A tyrosine in a loop, with a phenylalanine and a lysine for company, was the landmark of the site we are going to look at. It belonged to our target, a bacterial DUF2442 domain-containing protein, and facing it was a helical minibinder of 94 residues.

The target sequence: MFYKVRDVKPCSNYELLVSFMNGETKLYAVAPLFRKWKPFEMLQSTKGLFEQVKVDAGGYGISWNDEIDLSCNELYHNGVPAR

The starting binder: NSVDAEQAEALQAIILEGDEKLFKEMVAKLEKMSEFSIISKIEKALTAVAEENGVSSEKVEKLHKKFVAGLAKGESVSAALRILIEEMREAIEQ

Here is the predicted structure of the unmutated complex.
């Protein structure tokens, strides 16, 4: 089953509230990626960039720009259920 | 993002038609990206092609993990992508 994204809402502390087309909602923490993937550091250092996240066409992921993006599978498998 | 949709369309044409020119163009574009971006963009494109062609998410996950492992071991983008394309074509033809 493909876990396509329906909607993404940027929240405090570099968390994302991700709604999936299957009806599930998960909270995904972006902060751990700052140390793993250098392009993600721009989300901290560029004011307003984190909040500009958008769902990709077809829901196959989300993007802040061409260099910073996450797949729907990453969001689903490494997100935690939101109440 | 129009770039992600264009990559999915190109990948599908390469898989179904074996277009060597499109393959080389895709490799050239990917080689200009960071490894993280390559991994993410290929996963999104592969997922889109798989949904369109009835390939299971379990197969996509397996192929993508193999692609990532290949890059981590030092395989070229060209070599890793060629394996992914061949296996995806086989999966579609089943």
């Amino acid at each position: 089953m493909f876990y396509k994204v329906r909607d993404v809402k940027p929240c405090s502390n570099y968390e994302l509230l991700v709604s999936f087309m299957n009806g599930e909602t998960k909270l995904y923490a972006v902060a751990p990626l700052f140390r793993k993937w250098k392009p993600f550091e721009m989300l901290q250092s560029t004011k307003g960039l984190f909040e500009q996240v958008k769902v990709d066409a077809g829901g196959y992921g989300i993007s802040w720009n061409d260099e910073i993006d996450l797949s729907c599978n990453e969001l689903y498998h490494n997100g935690v259920p939101a109440r | 993002n129009s770039v992600d949709a264009e990559q999915a369309e190109a990948l599908q044409a390469i898989i179904l038609e074996g277009d060597e020119k499109l393959f080389k163009e895709m490799v050239a574009k990917l080689e200009k990206m960071s490894e993280f971006s390559i991994i993410s963009k290929i996963e999104k494109a592969l997922t889109a092609v798989a949904e369109e062609n009835g390939v299971s998410s379990e197969k996509v996950e397996k192929l993508h993990k193999k692609f990532v492992a290949g890059l981590a071991k030092g395989e070229s983008v060209s070599a890793a992508l060629r394996i992914l394309i061949e296996e995806m074509r086989e999966a579609i033809e089943q």

Nothing here was measured: a model predicted the structures, and each mutation's effect was inferred from its assessment of the interface.

The binder's third helix made most of the contacts. Its early turns lay against the target's W37 and F40, its middle crossed a polar stretch formed by D56, D69, S71 and N73, and its later turns reached that tyrosine, Y60, along with F2 and K4. The fourth helix met the target's amino terminus. Every mutation was made in the binder, on the best design so far, which I'll call the baseline.

## Trial 1: E51Q and E61N

Together, E51Q and E61N were predicted to impair binding severely. In the third helix, E51 had formed a salt bridge with the target's K4 and a hydrogen bond with its Y60, while E61, in the fourth, had no lasting partner. The variant could not be placed reliably on the target. I would suspect the lost charge at position 51, though the pair did not separate the two effects.

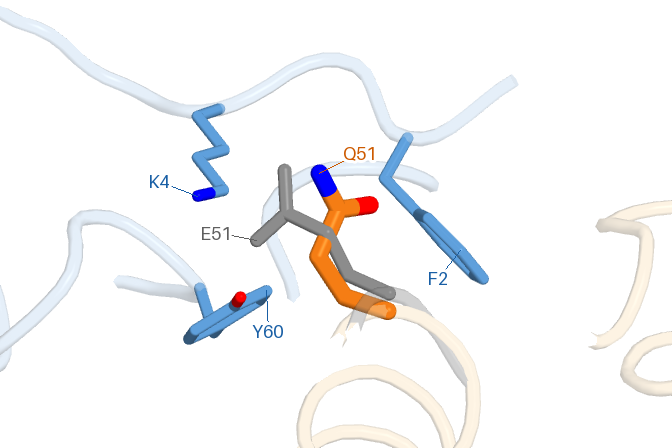
E51Q, with the old side chain in gray, the new in orange, and the target's F2, K4 and Y60 in blue. Each close-up shows one of several predicted models, with close polar atoms joined by dashes; only those that persist from model to model count as bonds in the text.

## Trial 2: A50G

A50G left predicted binding essentially unchanged and was not kept. The alanine's methyl group had rested against the target's F2, which glycine only grazed. Elsewhere, the binder's K44 gained a hydrogen bond to target S63. Either the methyl mattered little, or the changes offset each other.

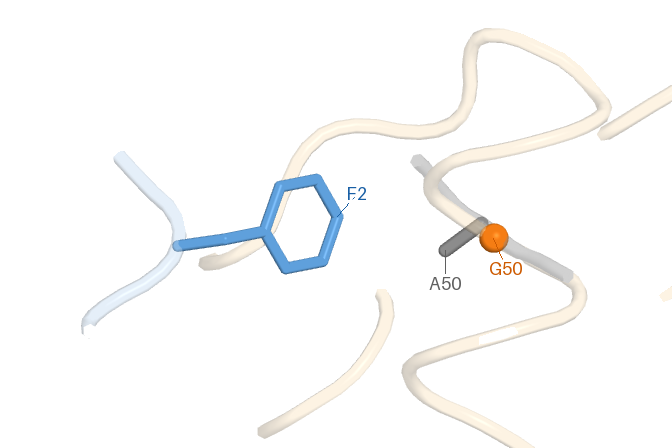
A50G beside the target's F2.

## Trial 3: E43W and S57A

With E43W and S57A, the design underperformed badly in silico. E43 had hydrogen-bonded to the target's S71 and N73, and S57, in the fourth helix, to the backbone of target M1. No trustworthy arrangement emerged afterward. A bulky indole may have fitted that polar spot poorly, but the serine's hydroxyl was lost at the same time.

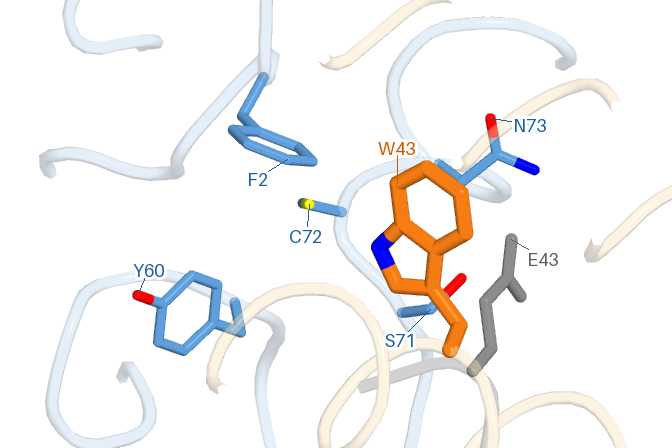
E43W among the target's F2, Y60, S71, C72 and N73.

## Trial 4: F36D and E61A

F36D with E61A made a far poorer predicted binder. F36 had nestled against the target's W37 and F40, whereas E61 had no steady contact. The variant's placement was uncertain, so we can only infer that a carboxylate was unwelcome beside those aromatic rings. The starting design remained the baseline.

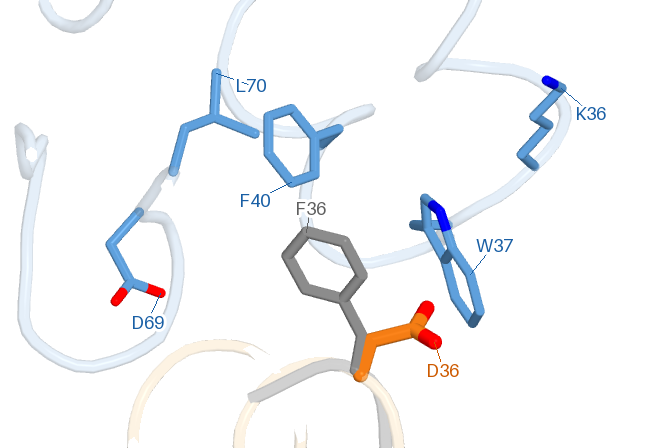
F36D, overlaid on the earlier design's pose, near the target's W37, F40, D69 and L70.

## Trial 5: E43D

E43D, on its own, was predicted to improve binding greatly, and it became the baseline. Notice how little changed. Aspartate kept glutamate's charge and its hydrogen bonds to the target's S71 and N73, while the binder's S57 lost some contact with target M1. The contacts did not explain the gain. Perhaps a side chain one methylene shorter reached the same partners with less strain or less loss of freedom.

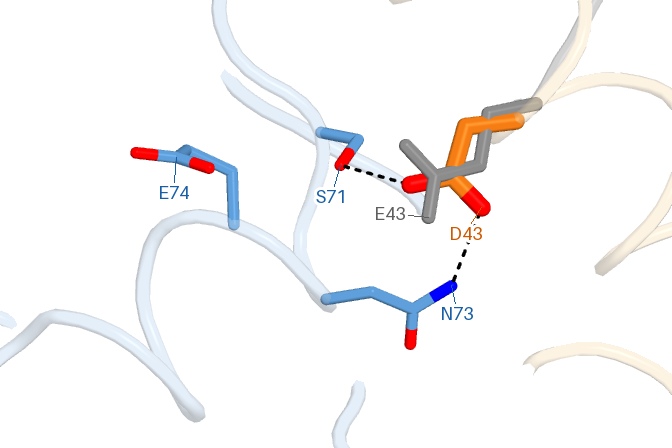
E43D with the target's S71, N73 and E74.

## Trial 6: S40T and E61L

Adding S40T and E61L gave a design that outperformed the baseline in silico, and both were carried forward. S40 had hydrogen-bonded to the target's D69; threonine, with its extra methyl, instead sat snugly against D69 and L70. E61 had by now found a hydrogen bond to target H77, which leucine gave up without gaining a steady partner. The binder's K44 also added a hydrogen bond to target S63 and closer contact with D69. A tighter fit along the third helix was plausible, but neither mutation was tested alone.

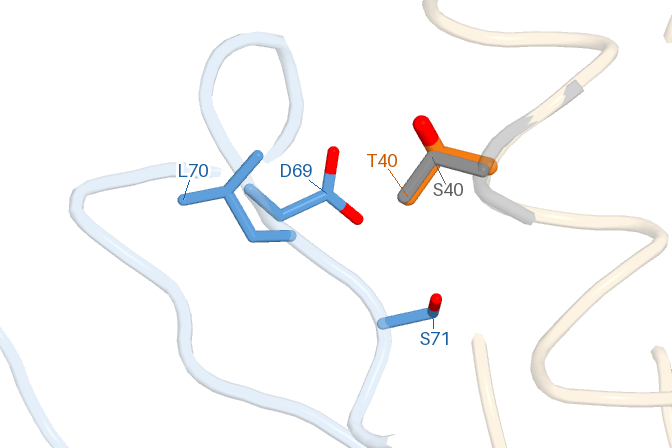
S40T facing the target's D69, L70 and S71.

## Trial 7: K41R and E51Q

The combination of K41R and E51Q was a much poorer predicted binder. Arginine preserved the lysine's salt bridge to target D69 and its hydrogen bond to the backbone of D66. Glutamine lay against the target's F2 and Y60, but lost the salt bridge to K4 and the hydrogen bond to Y60. That again pointed toward position 51, without clearing K41R.

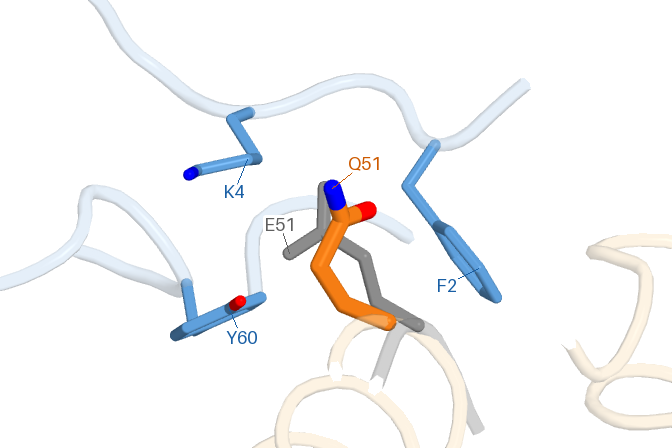
E51Q beside the target's F2, K4 and Y60.

## Trial 8: D43S and E51D

D43S plus E51D was predicted to impair binding sharply. Serine still hydrogen-bonded to the target's S71 and N73, and aspartate still paired with its K4 and Y60. What slipped was close packing: position 43 against target S71, position 51 against K4, and the binder's K44 against D69. Keeping the polar partners was apparently not enough, and charge at 43 or reach at 51 may have mattered too.

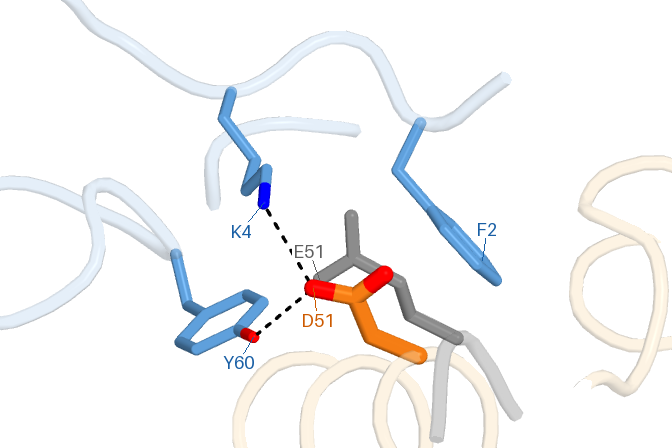
E51D with the target's F2, K4 and Y60.

## Trial 9: D43E

Returning to glutamate with D43E, the design underperformed by a wide margin in silico. The hydrogen bonds to target S71 and N73 survived, but the binder's neighboring K44 lost its bond to target S63 and its close fit against D69. The longer side chain may have shifted the helix subtly. Tested in both directions, the predictions preferred aspartate.

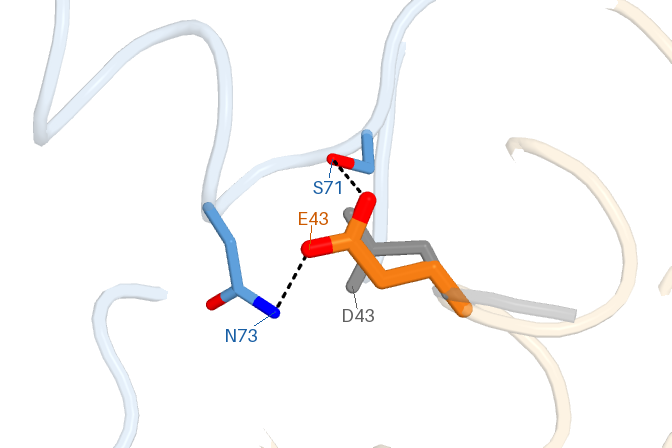
D43E next to the target's S71 and N73.

## Trial 10: A48V and V60Y

A48V and V60Y performed about as well as the baseline in silico, and neither was retained. Valine at 48 touched the target's Y60, as alanine had, and the binder's new tyrosine took over the old valine's contact with target F2. The binder's D4 no longer sat near the like charge of target D69, while K44 lost touch with the target's Y60. There seemed to be room for bulk here, but no net reward.

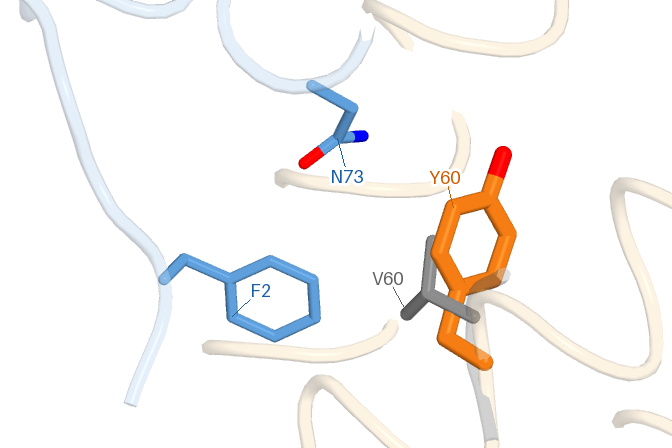
The binder's V60Y near the target's F2 and N73.

## Trial 11: K44H

The single mutation K44H produced a far poorer predicted binder. From the middle of the third helix, lysine had formed salt bridges with the target's D56 and D69 and a hydrogen bond with S63. Histidine merely leaned on G61, D69 and S71. Being shorter and mostly uncharged at neutral pH, it probably could not satisfy that acidic patch.

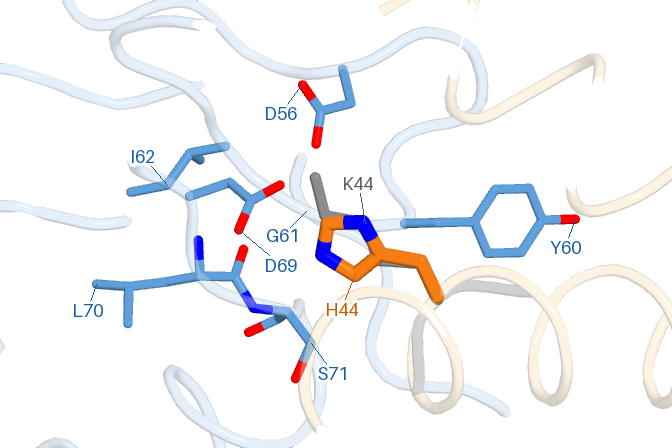
K44H amid target residues including D56, Y60, G61, D69 and S71.

## Trial 12: D43H and T47V

D43H and T47V together were predicted to impair binding heavily. D43 had hydrogen-bonded to the target's S71 and N73, and T47 had bonded to N73 while touching F2 and Y60. The model found no dependable placement for the variant. Valine mimics threonine's shape without its hydroxyl, and histidine replaces a small acid with a ring, so either could have upset the network around N73.

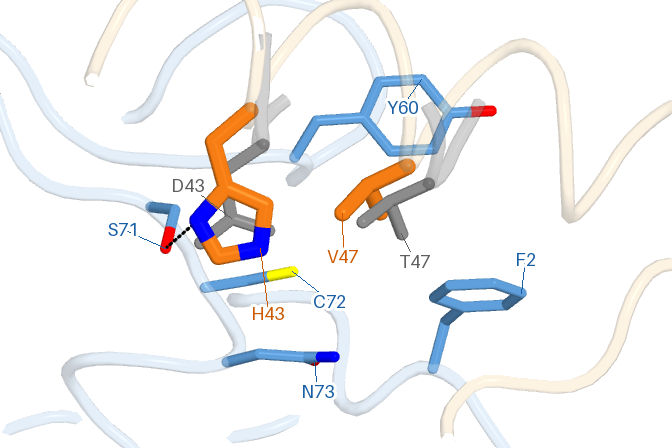
T47V and D43H with the target's F2, Y60, S71, C72 and N73.

## Trial 13: D43R and E51R

Next came D43R and E51R, which underperformed drastically in silico. The acids had engaged the target's S71 and N73, and its K4 and Y60, respectively. With arginines there, the binding geometry was unresolved. Repulsion from K4 and crowding near S71 were both reasonable guesses.

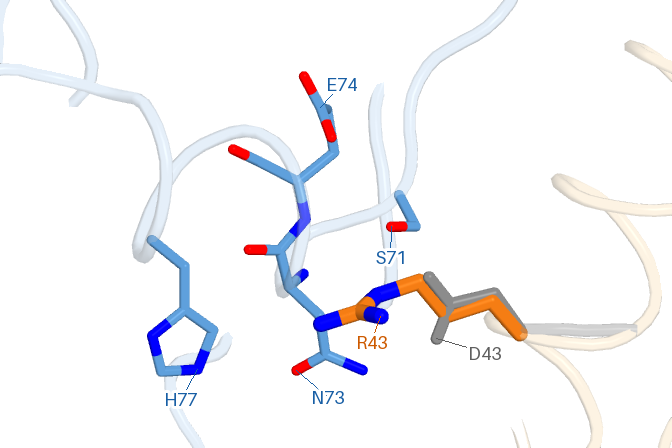
D43R, superimposed on the earlier design's pose, with the target's S71, N73, E74 and H77.

## Trial 14: F36L

F36L made neither a better nor a poorer predicted binder, so the baseline stood. Leucine covered the target's W37 and F40 as phenylalanine had, and the binder's T40 picked up a contact with target S71. An aromatic ring was apparently dispensable at this position.

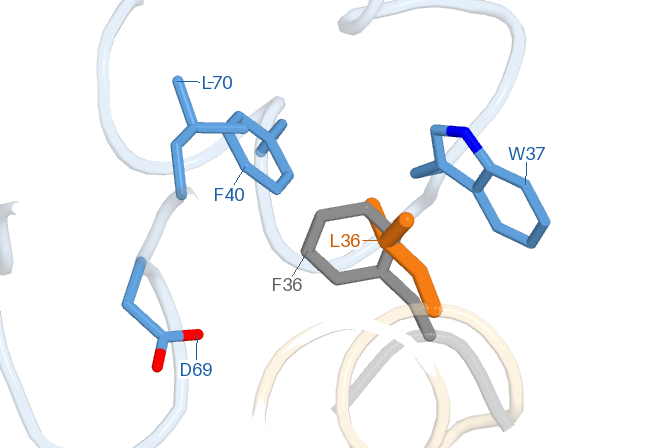
F36L near the target's W37, F40, D69 and L70.

## Trial 15: F36W and K44W

Two tryptophans, F36W and K44W, yielded a much poorer predicted binder. W36 kept the target's W37 and F40, reached L70 and E74, and hydrogen-bonded to the backbone of D69. W44 hydrogen-bonded to target D56 and touched Y60, but the lysine's salt bridges were gone. Given K44H, I would suspect that loss first. The extra contacts at 36 did not rescue the design.

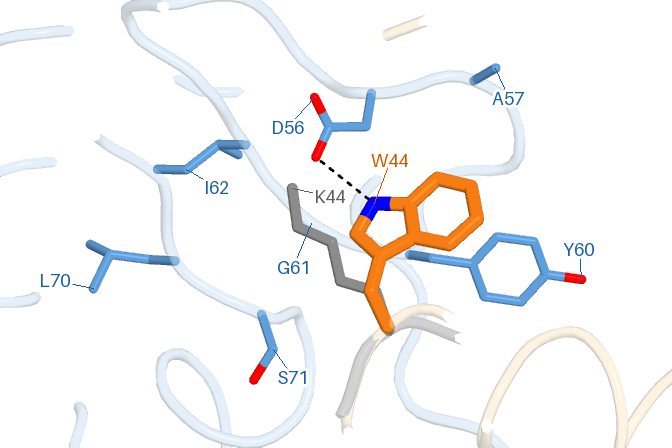
K44W among target residues including D56, Y60, G61 and S71.

## Trial 16: M33F and F36S

M33F with F36S was predicted to improve binding, and both were kept. In the loop before the third helix, M33 had lacked a stable contact, whereas phenylalanine settled against the target's D66 and E67. Serine at 36 let go of target F40 but still touched W37. The binder's E35 and I39 now joined it around that tryptophan, and its S37 hydrogen-bonded to the backbone of target D66. A smaller residue may have let this end draw closer, though the credit could not be divided.

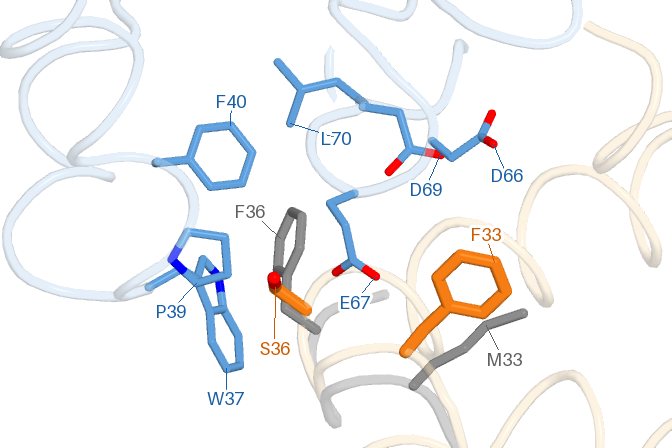
F36S and M33F with target residues including W37, F40, D66 and E67.

## The resulting design

That brought us to the best design overall, which carried M33F, F36S, S40T, E43D and E61L. It far outperformed the start in silico, and its interface was modelled with confidence, with L61 now resting against the target's N73 and H77.

The final sequence: NSVDAEQAEALQAIILEGDEKLFKEMVAKLEKFSESSIITKIDKALTAVAEENGVSSEKVLKLHKKFVAGLAKGESVSAALRILIEEMREAIEQ

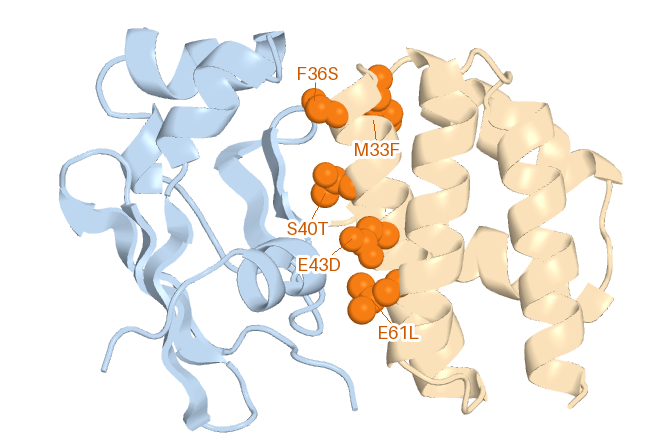
The whole final complex, with the target in pale blue, the binder in pale orange, and side chains that differ from the start as orange spheres.

So what did this target want? The predictions favored a helix with precisely placed charges: a short aspartate at 43 for the target's S71 and N73, a lysine at 44 for its D56 and D69, and probably a glutamate at 51 for its K4 and Y60. Single mutations supported the first two, while the third rested on paired changes. Around them, the favored binder had threonines at 40 and 47 and a lysine at 41 facing target D69.

The edges looked more forgiving. Binder positions 48, 50 and 60 tolerated changes in size, and 36 accepted leucine, or serine when accompanied by phenylalanine at 33. The predictions disfavored lengthening residue 43 and putting a ring at 44. With less certainty about the cause, they also went against designs that removed the acid at 43, shortened or replaced the acid at 51, or set a carboxylate at 36 beside the target's aromatic rings.